Changes to a minibinder against RsbW

The target was the serine-protein kinase RsbW from a Chlamydiota bacterium.

Target sequence: MTSSTRSFPTDLSILPHILSWVRKQVEDTPLDFSDKMRIELALEEAVVNMIQHGTAKKFTLICRHKPNREIEFELSDQGDSFNPLTHPERQNKDLPIEEIEVGGVGLPLMKKCMDALFYRREGEKNILTMVKNI

Starting binder, a 74-residue minibinder: DEERFRRQVSEVFDLLMELLPDLMPEEERRAFIRSRLRASVPSIDPDDSREGLRRVVRDAVEQAFAARAARLAQ

Co-folded model of the target and the binder:
């Protein structure tokens, strides 16, 4: 098993750098192009959702690679309690479709992309775990 | 190299077919995906394609979800 950790500010402008880091973590896995892209899409949705709905100024990503078994990403922050897996669907009934907040569609996409999703609150940390089988 | 990119675009087509089944019927999905790929793929650098293709997939999924949400809100 190998593990890599990196912290980032909660700023949408650095999303390309976050995704570049995620790509590096999956690059040497035996996953095919489609599965690597699924991981990137799921991580993007998770990160965007945390930035838009959370209160933390920074967060941490941990990648744990268990060869021939799984790759796991753990997203953690020390903001207010927020479970992205049970977040109520956004109700923007009075807004035009162009102004419906896109972050509200992230959970269905994450579920289609990853094999398992877990949330826990540990002390003052929100922790989202995302698993892709290898 | 051009063959690698062509395979990647084909894999993106297949991925979108898998990501969108609950949002629209199969024939409609194929037409939607072809339209998105025709519009977006020509602007992608084949030698640095991964980010461009990821954006195409994300944008297509977002548009499909937005269209479904608007229909359900009526």
């Amino acid at each position: 098993m190998t593990s890599s950790t990196r912290s980032f500010p909660t700023d949408l402008s650095i999303l390309p750098h976050i995704l570049s880091w995620v790509r590096k973590q999956v690059e040497d896995t035996p996953l095919d192009f489609s599965d690597k892209m699924r991981i990137e899409l799921a991580l993007e949705e998770a990160v965007v959702n945390m930035i838009q709905h959370g209160t933390a100024k920074k967060f941490t990503l941990i990648c744990r690679h268990k060869p021939n078994r799984e790759i796991e990403f753990e997203l953690s922050d020390q903001g207010d309690s927020f479970n992205p897996l049970t977040h109520p669907e956004r109700q923007n009934k009075d807004l035009p479709i162009e102004e419906i907040e896109v972050g509200g569609v992230g959970l269905p996409l994450m579920k289609k992309c990853m094999d398992a999703l877990f949330y826990r609150r540990e002390g003052e940390k929100n922790i989202l775990t995302m698993v892709k089988n290898i | 190299d051009e063959e690698r990119f062509r395979r990647q675009v084909s894999e993106v087509f297949d991925l979108l077919m898998e990501l969108l089944p609950d949002l629209m019927p199969e024939e409609e999905r194929r037409a939607f995906i072809r339209s998105r790929l025709r519009a977006s793929v020509p602007s992608i650098d084949p030698d640095d394609s991964r980010e461009g293709l990821r954006r195409v997939v994300r944008d297509a999924v977002e548009q499909a979800f937005a269209a479904r949400a608007a229909r359900l809100a009526q």

All structures and binding outcomes here were predicted from modeled complexes, not measured.

1. The first mutant changed binder Leu15 to Lys, Glu62 to Asp and Ala67 to Val. Leu15 lay against target Met37 and Arg38, while the other two had no consistent contact. With these changes, the complex was predicted to be far less stable. No reliable binding mode emerged. A lysine beside a methionine and a positive arginine was a plausible problem, though it was not tested alone.

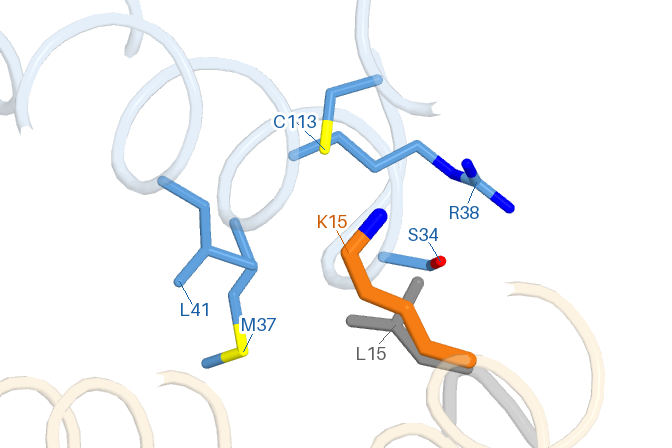
Leu15 to Lys overlaid on the parent's pose near target Met37 and Arg38, with the old side chain gray, the new one orange and target residues blue. Only one of the repeated predictions is pictured each time, with dashes for its possible hydrogen bonds; the text counts only contacts that most of the models share.

2. Next came Glu18 to Phe, Leu19 to Trp and Phe65 to His. Glu18 formed a salt bridge with target Arg38, Leu19 touched target Leu109 and Lys112, and Phe65 touched target Val105 and Pro108. Incorporating these changes sharply reduced predicted affinity. The binder's placement became uncertain, perhaps because a charge pair was removed just as two bulky rings were added.

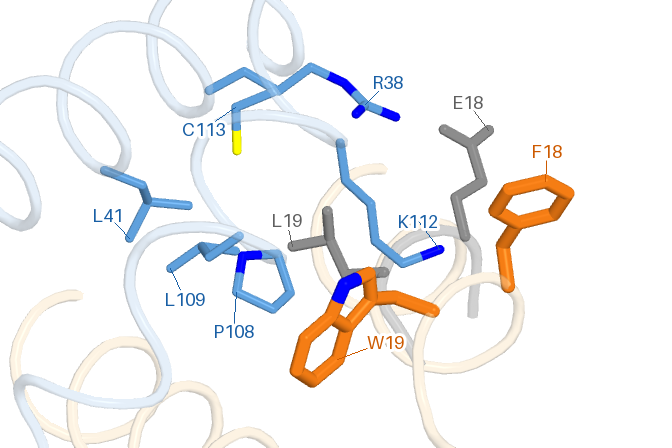
Leu19 to Trp and Glu18 to Phe overlaid on the parent's pose near target Arg38, Leu109 and Lys112.

3. This mutant combined Gln8 to Trp, Leu19 to Phe and Arg50 to Lys. Gln8 rested on target Phe33, and Leu19 on target Leu109 and Lys112. Arg50 paired with target Glu40 and touched target Lys36 and the like-charged Arg23. Binding was expected to fall far below that of the parent sequence. Without a dependable model, no single change could be blamed, although a ring had again replaced Leu19.

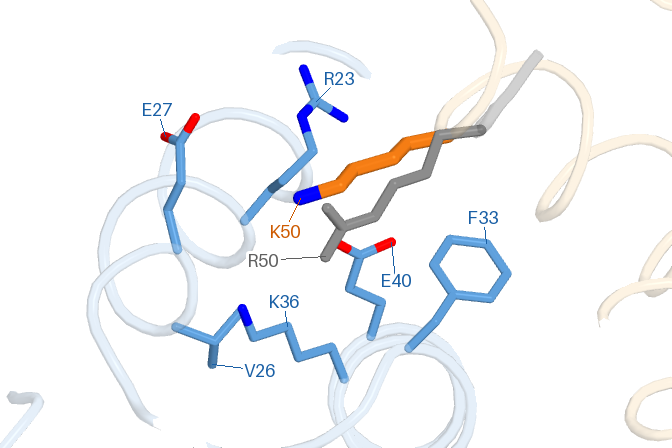
Arg50 to Lys, with target Arg23, Lys36 and Glu40.

4. Ala69 to Arg was tried alone, at a position with no regular target contact. Put simply, the modeled binder stuck about as tightly as before. The arginine reached target Ile100, but that peripheral contact apparently added little, and the change was not kept.

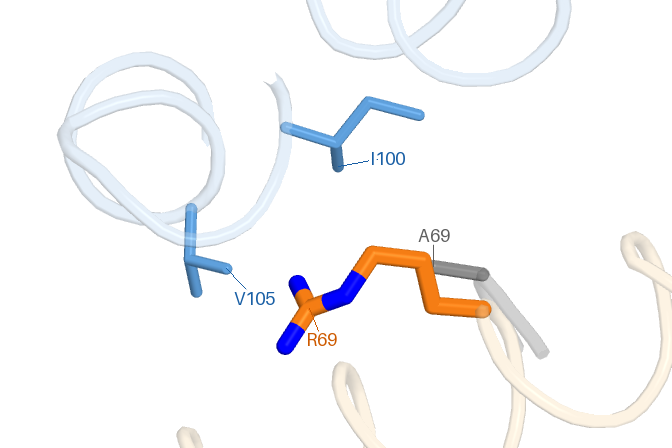
Ala69 to Arg, with target Ile100 and Val105.

5. Arg50 to Phe replaced the residue that bridged to target Glu40 while lying against the positive target residues Arg23 and Lys36. The complex was predicted to be more stable, and this mutant became the parent sequence. Phe50 contacted target Arg23, Phe33, Lys36, Met37 and Glu40. Binder Arg54 took up a salt bridge with Glu40, although binder Glu51 also came near that acid. The ring probably helped by covering the nonpolar Phe33 and Met37 while removing a positive charge from beside Arg23.

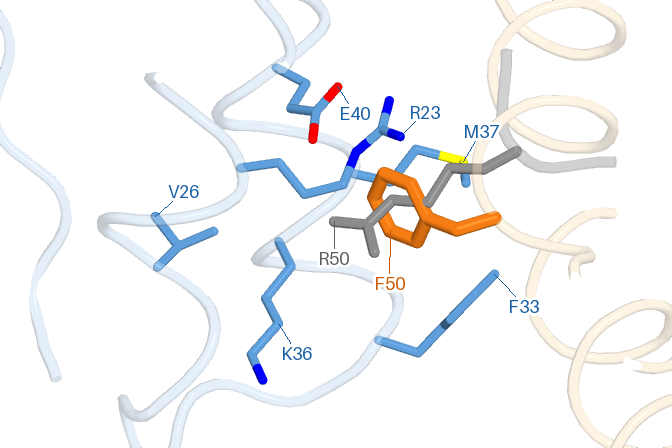
Arg50 to Phe, with target Arg23, Phe33, Lys36, Met37 and Glu40.

6. Ala69 to Arg was repeated on the new parent sequence, where the alanine grazed target Ile100. Incorporating it left predicted affinity essentially unaltered, and it was not kept. This time the arginine lay against target Glu101, and the switch of partner suggested it had no fixed place on that loop.

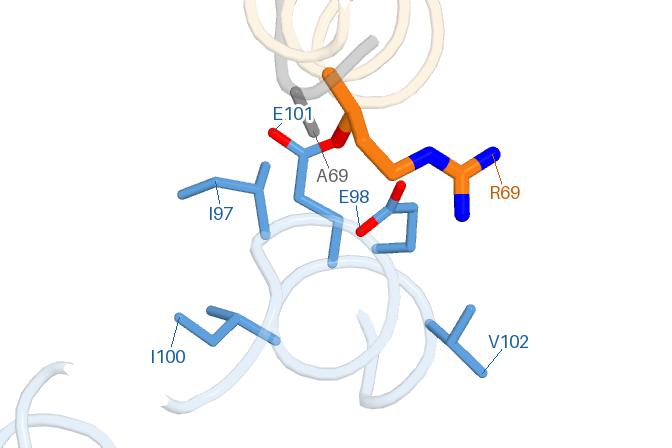
Ala69 to Arg, with target Ile100, Glu101 and Val102.

7. Here the changes were Val12 to Trp, Arg58 to Asn and Phe65 to Val. Val12 touched target Phe33, and Phe65 touched target Val105. Arg58 lay on target Leu41 and formed salt bridges with target Glu44 and Glu45. Binding was expected to decrease greatly relative to the parent sequence. The modeling settled on no clear arrangement. Asparagine could not replace those charge pairs, and tryptophan may have crowded Phe33.

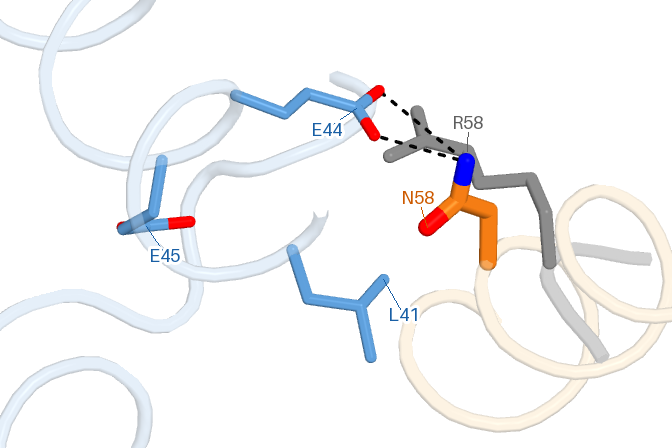
Arg58 to Asn, with target Leu41, Glu44 and Glu45.

8. This mutant carried Leu15 to Lys, Glu18 to Gln and Leu53 to Ile. Leu15 covered target Met37 and Arg38, Glu18 paired with that same arginine, and Leu53 touched target Phe33. In the prediction, the binder stuck far less tightly. Its position could not be established. A likely factor was that the binder gained a positive charge and lost a negative one right beside Arg38.

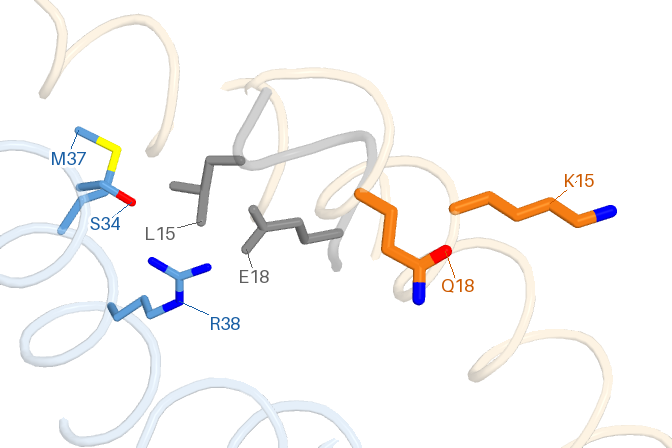
Leu15 to Lys and Glu18 to Gln overlaid on the parent's pose near target Ser34, Met37 and Arg38.

9. Leu23 to Tyr, Glu62 to Tyr and Ala69 to Arg came together. Neither Leu23 nor Glu62 held a target contact, and Ala69 only brushed target Ile100. The modeled complex was more stable, so all three were carried forward. Tyr62 hydrogen-bonded to target Glu45 and lay against it and target Val105. Arg69 hydrogen-bonded to the backbone of target Gly103, while Tyr23 made no lasting contact. Binder Glu18 and Asp22 also gained contacts with target Lys112. Tyr62 was a plausible contributor, since it replaced an acid near Glu45 with a hydrogen-bond donor, but it was never isolated.

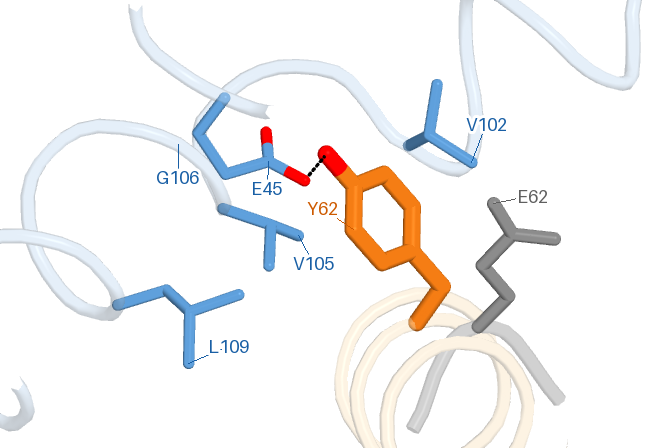
Glu62 to Tyr, with target Glu45, Val102 and Val105.

10. Glu11 to Asp shortened a side chain that rested on target Phe33. Incorporating it made no real difference to predicted affinity, and the parent sequence kept Glu11. Asp11 only skimmed target Phe33 and Ser34, while binder Tyr62 picked up target Glu101. Close packing at position 11 seemed to matter little.

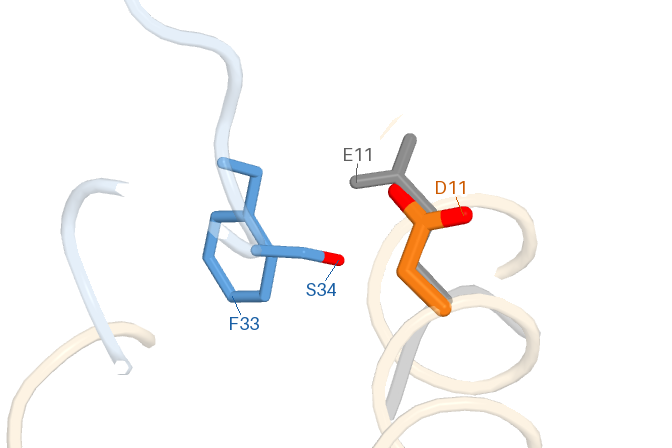
Glu11 to Asp, with target Phe33 and Ser34.

11. The next mutant had Val12 to Ile, Leu19 to Tyr and Asp22 to Leu. Val12 touched target Phe33, Leu19 touched target Leu109 and Lys112, and Asp22 formed a salt bridge with Lys112. Binding was expected to drop far below the parent sequence. Ile12 added target Met37, and Tyr19 added target Cys113 and a hydrogen bond to target Arg38, but Leu22 lost hold of the target. The binder shifted, and its Arg54 and Arg58 left target Leu41 while its Val57 left Met37. The local gains probably came at the expense of the third helix's fit.

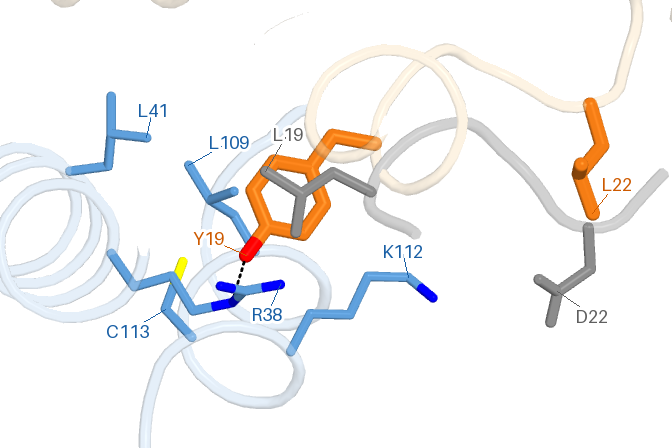
Leu19 to Tyr and Asp22 to Leu, with target Arg38, Leu109, Lys112 and Cys113.

12. Pro21 to Glu, Glu27 to Arg and Phe65 to Ala followed. Of the old residues, only Phe65 had a stable contact, with target Val105. Put simply, the binder was predicted to stick more tightly, and this became the parent sequence. Glu21 formed a salt bridge with target Lys112, Arg27 made no steady contact, and Ala65 hardly reached Val105. The new charge pair may have helped, as may removing a proline from a helix. The large ring at 65 was evidently dispensable in this combination.

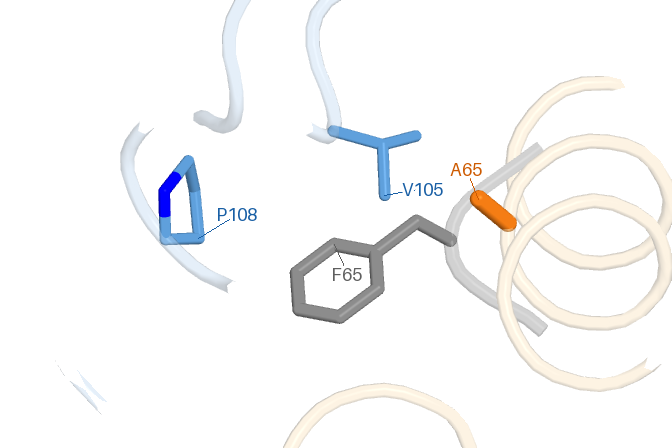
Phe65 to Ala, with target Val105 and Pro108.

13. This mutant combined Tyr23 to Asn, Arg58 to Tyr and Val61 to Lys. Tyr23 and Val61 lightly touched target Val105, and Arg58 paired with target Glu44 and Glu45. The complex was predicted to be much less stable. Lys61 took over both salt bridges, Tyr58 lay on target Met37, Glu40 and Leu41 with a hydrogen bond to Glu40, and Asn23 made no contact that held. The binder moved, parting its Gln8 and Glu11 from target Phe33 and its Phe50 from target Arg23. Reaching the same acids from another position may have pulled the helix out of register.

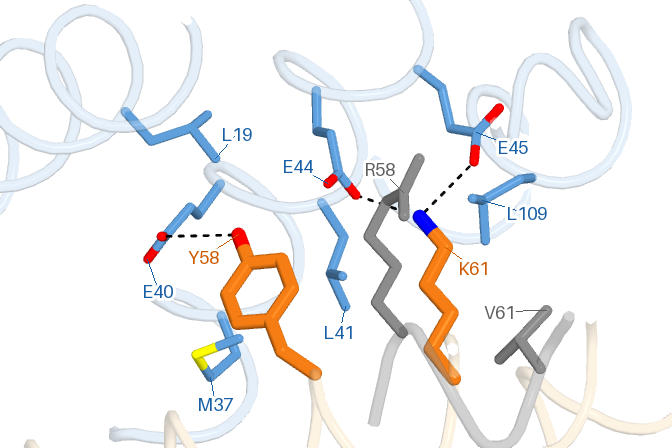
Arg58 to Tyr and Val61 to Lys, with target Glu40, Leu41, Glu44 and Glu45.

14. Gln8 to Leu, Phe50 to Leu and Arg69 to Leu were made together. Gln8 touched target Phe33, Arg69 touched target Val102, and Phe50 spanned the target patch from Arg23 to Glu40. Incorporating these changes reduced predicted affinity. Leu8 kept Phe33, Leu50 retained only Phe33, and Leu69 lost contact. The binder also shifted, breaking its Glu51 salt bridge with target Arg23. Leucine may have been too small to fill the ring's place, though the other changes could have contributed.

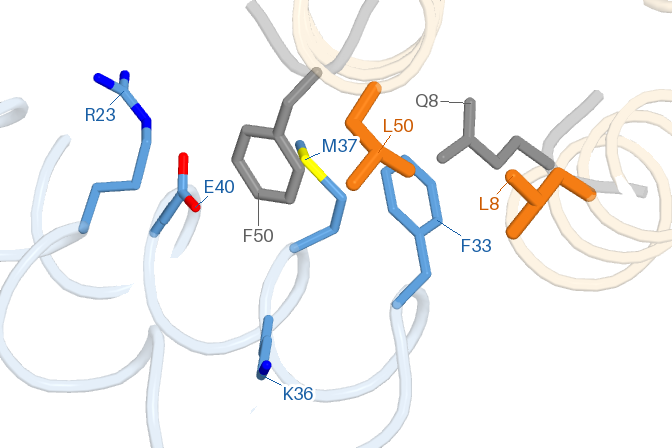
Phe50 to Leu and Gln8 to Leu, with target Arg23, Phe33, Lys36, Met37 and Glu40.

15. The changes here were Glu21 to Tyr, Tyr23 to Gln and Phe50 to Tyr. Glu21 paired with target Lys112, Tyr23 grazed target Val105, and Phe50 sat in the patch around target Phe33 and Met37. Binding was expected to be far weaker than for the parent sequence. No trustworthy complex was obtained, so the cost of the lost salt bridge could not be separated from that of the added hydroxyl at 50 or the change at 23.

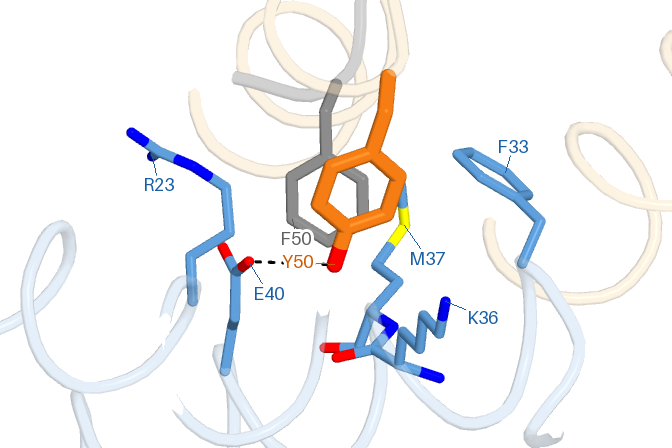
Phe50 to Tyr, with target Arg23, Phe33, Lys36, Met37 and Glu40.

16. This mutant had Val12 to Ala, Glu21 to Asn and Val61 to Ala. Val12 lightly touched target Phe33 and Met37, Val61 lightly touched target Val105, and Glu21 paired with target Lys112. The modeled binder stuck less tightly. All three new residues made only glancing contacts. Binder Tyr62, Ala65 and Arg69 gained contacts around target Gly103 to Val105, but binder Arg54 and Val57 left target Leu41, and binder Arg58 lost target Glu45. Extra contact at the edge apparently did not repay the lost central packing and salt bridges.

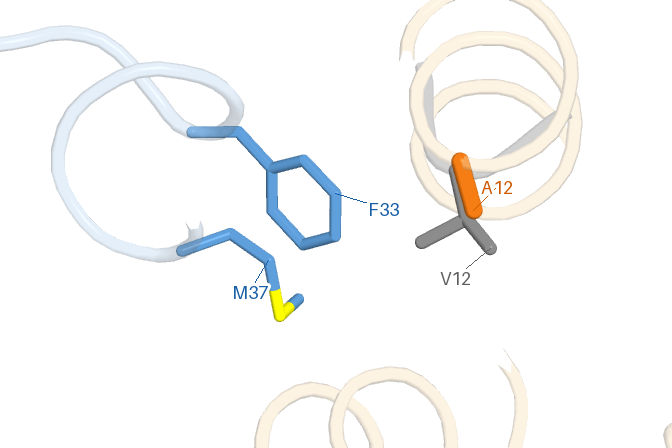
Val12 to Ala, with target Phe33 and Met37.

17. Phe50 to Asp, on its own, replaced the ring that contacted target Arg23, Phe33, Lys36, Met37 and Glu40. The complex was predicted to be less stable. Asp50 scarcely touched Phe33 and formed no salt bridge with Arg23 or Lys36. Binder Gln8 and Glu11 lost Phe33, and binder Glu51 lost its pairing with Arg23, despite a few new contacts elsewhere. This suggested that the site needed nonpolar coverage more than an opposite charge.

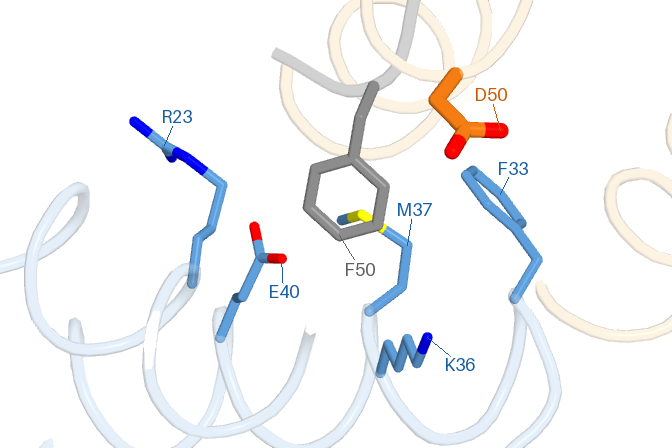
Phe50 to Asp, with target Arg23, Phe33, Lys36, Met37 and Glu40.

The best design was mutant 12, which was predicted to bind far better than the starting binder and had a confidently modeled interface. It carried Pro21 to Glu, Leu23 to Tyr, Glu27 to Arg, Arg50 to Phe, Glu62 to Tyr, Phe65 to Ala and Ala69 to Arg.

Final sequence: DEERFRRQVSEVFDLLMELLEDYMPERERRAFIRSRLRASVPSIDPDDSFEGLRRVVRDAVYQAAAARRARLAQ

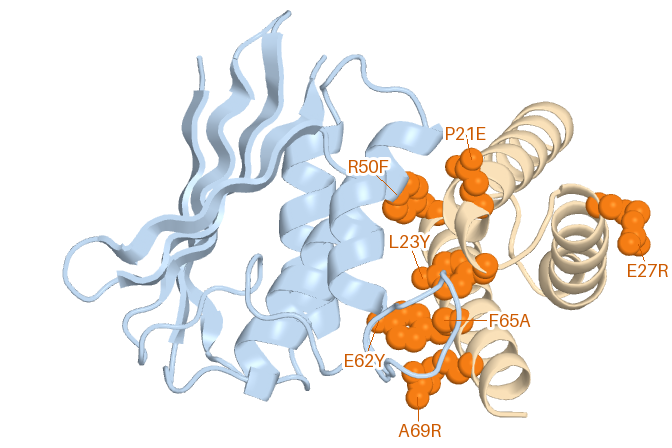
The final complex, with the target pale blue, the binder pale orange and side chains that differ from the start as orange spheres.

Overall, the predictions favored nonpolar coverage of target Phe33, Met37, Leu41 and Leu109, surrounded by matching charges. The clearest preference was for phenylalanine at binder position 50, which beat both arginine and aspartate in single changes. Binder Leu15, Leu19, Leu53 and Val57 supplied much of the remaining packing. Around them, the favored design placed acids at binder 18 for target Arg38, at 21 and 22 for target Lys112, and at 51 for target Arg23. Binder Arg54 and Arg58 met target Glu40, Glu44 and Glu45, and binder Tyr62 added a hydrogen bond to Glu45.

The predictions disfavored mutants with lysine at binder 15, an aromatic ring at 19, loss of Arg58, or loss of an acid at 18, 21 or 22, although these all came in combinations. Single changes at binder 11 and 69 made little predicted difference. New contacts were a poor trade in these models whenever they came with a looser fit of the binder's third helix against target Phe33, Met37 and Leu41.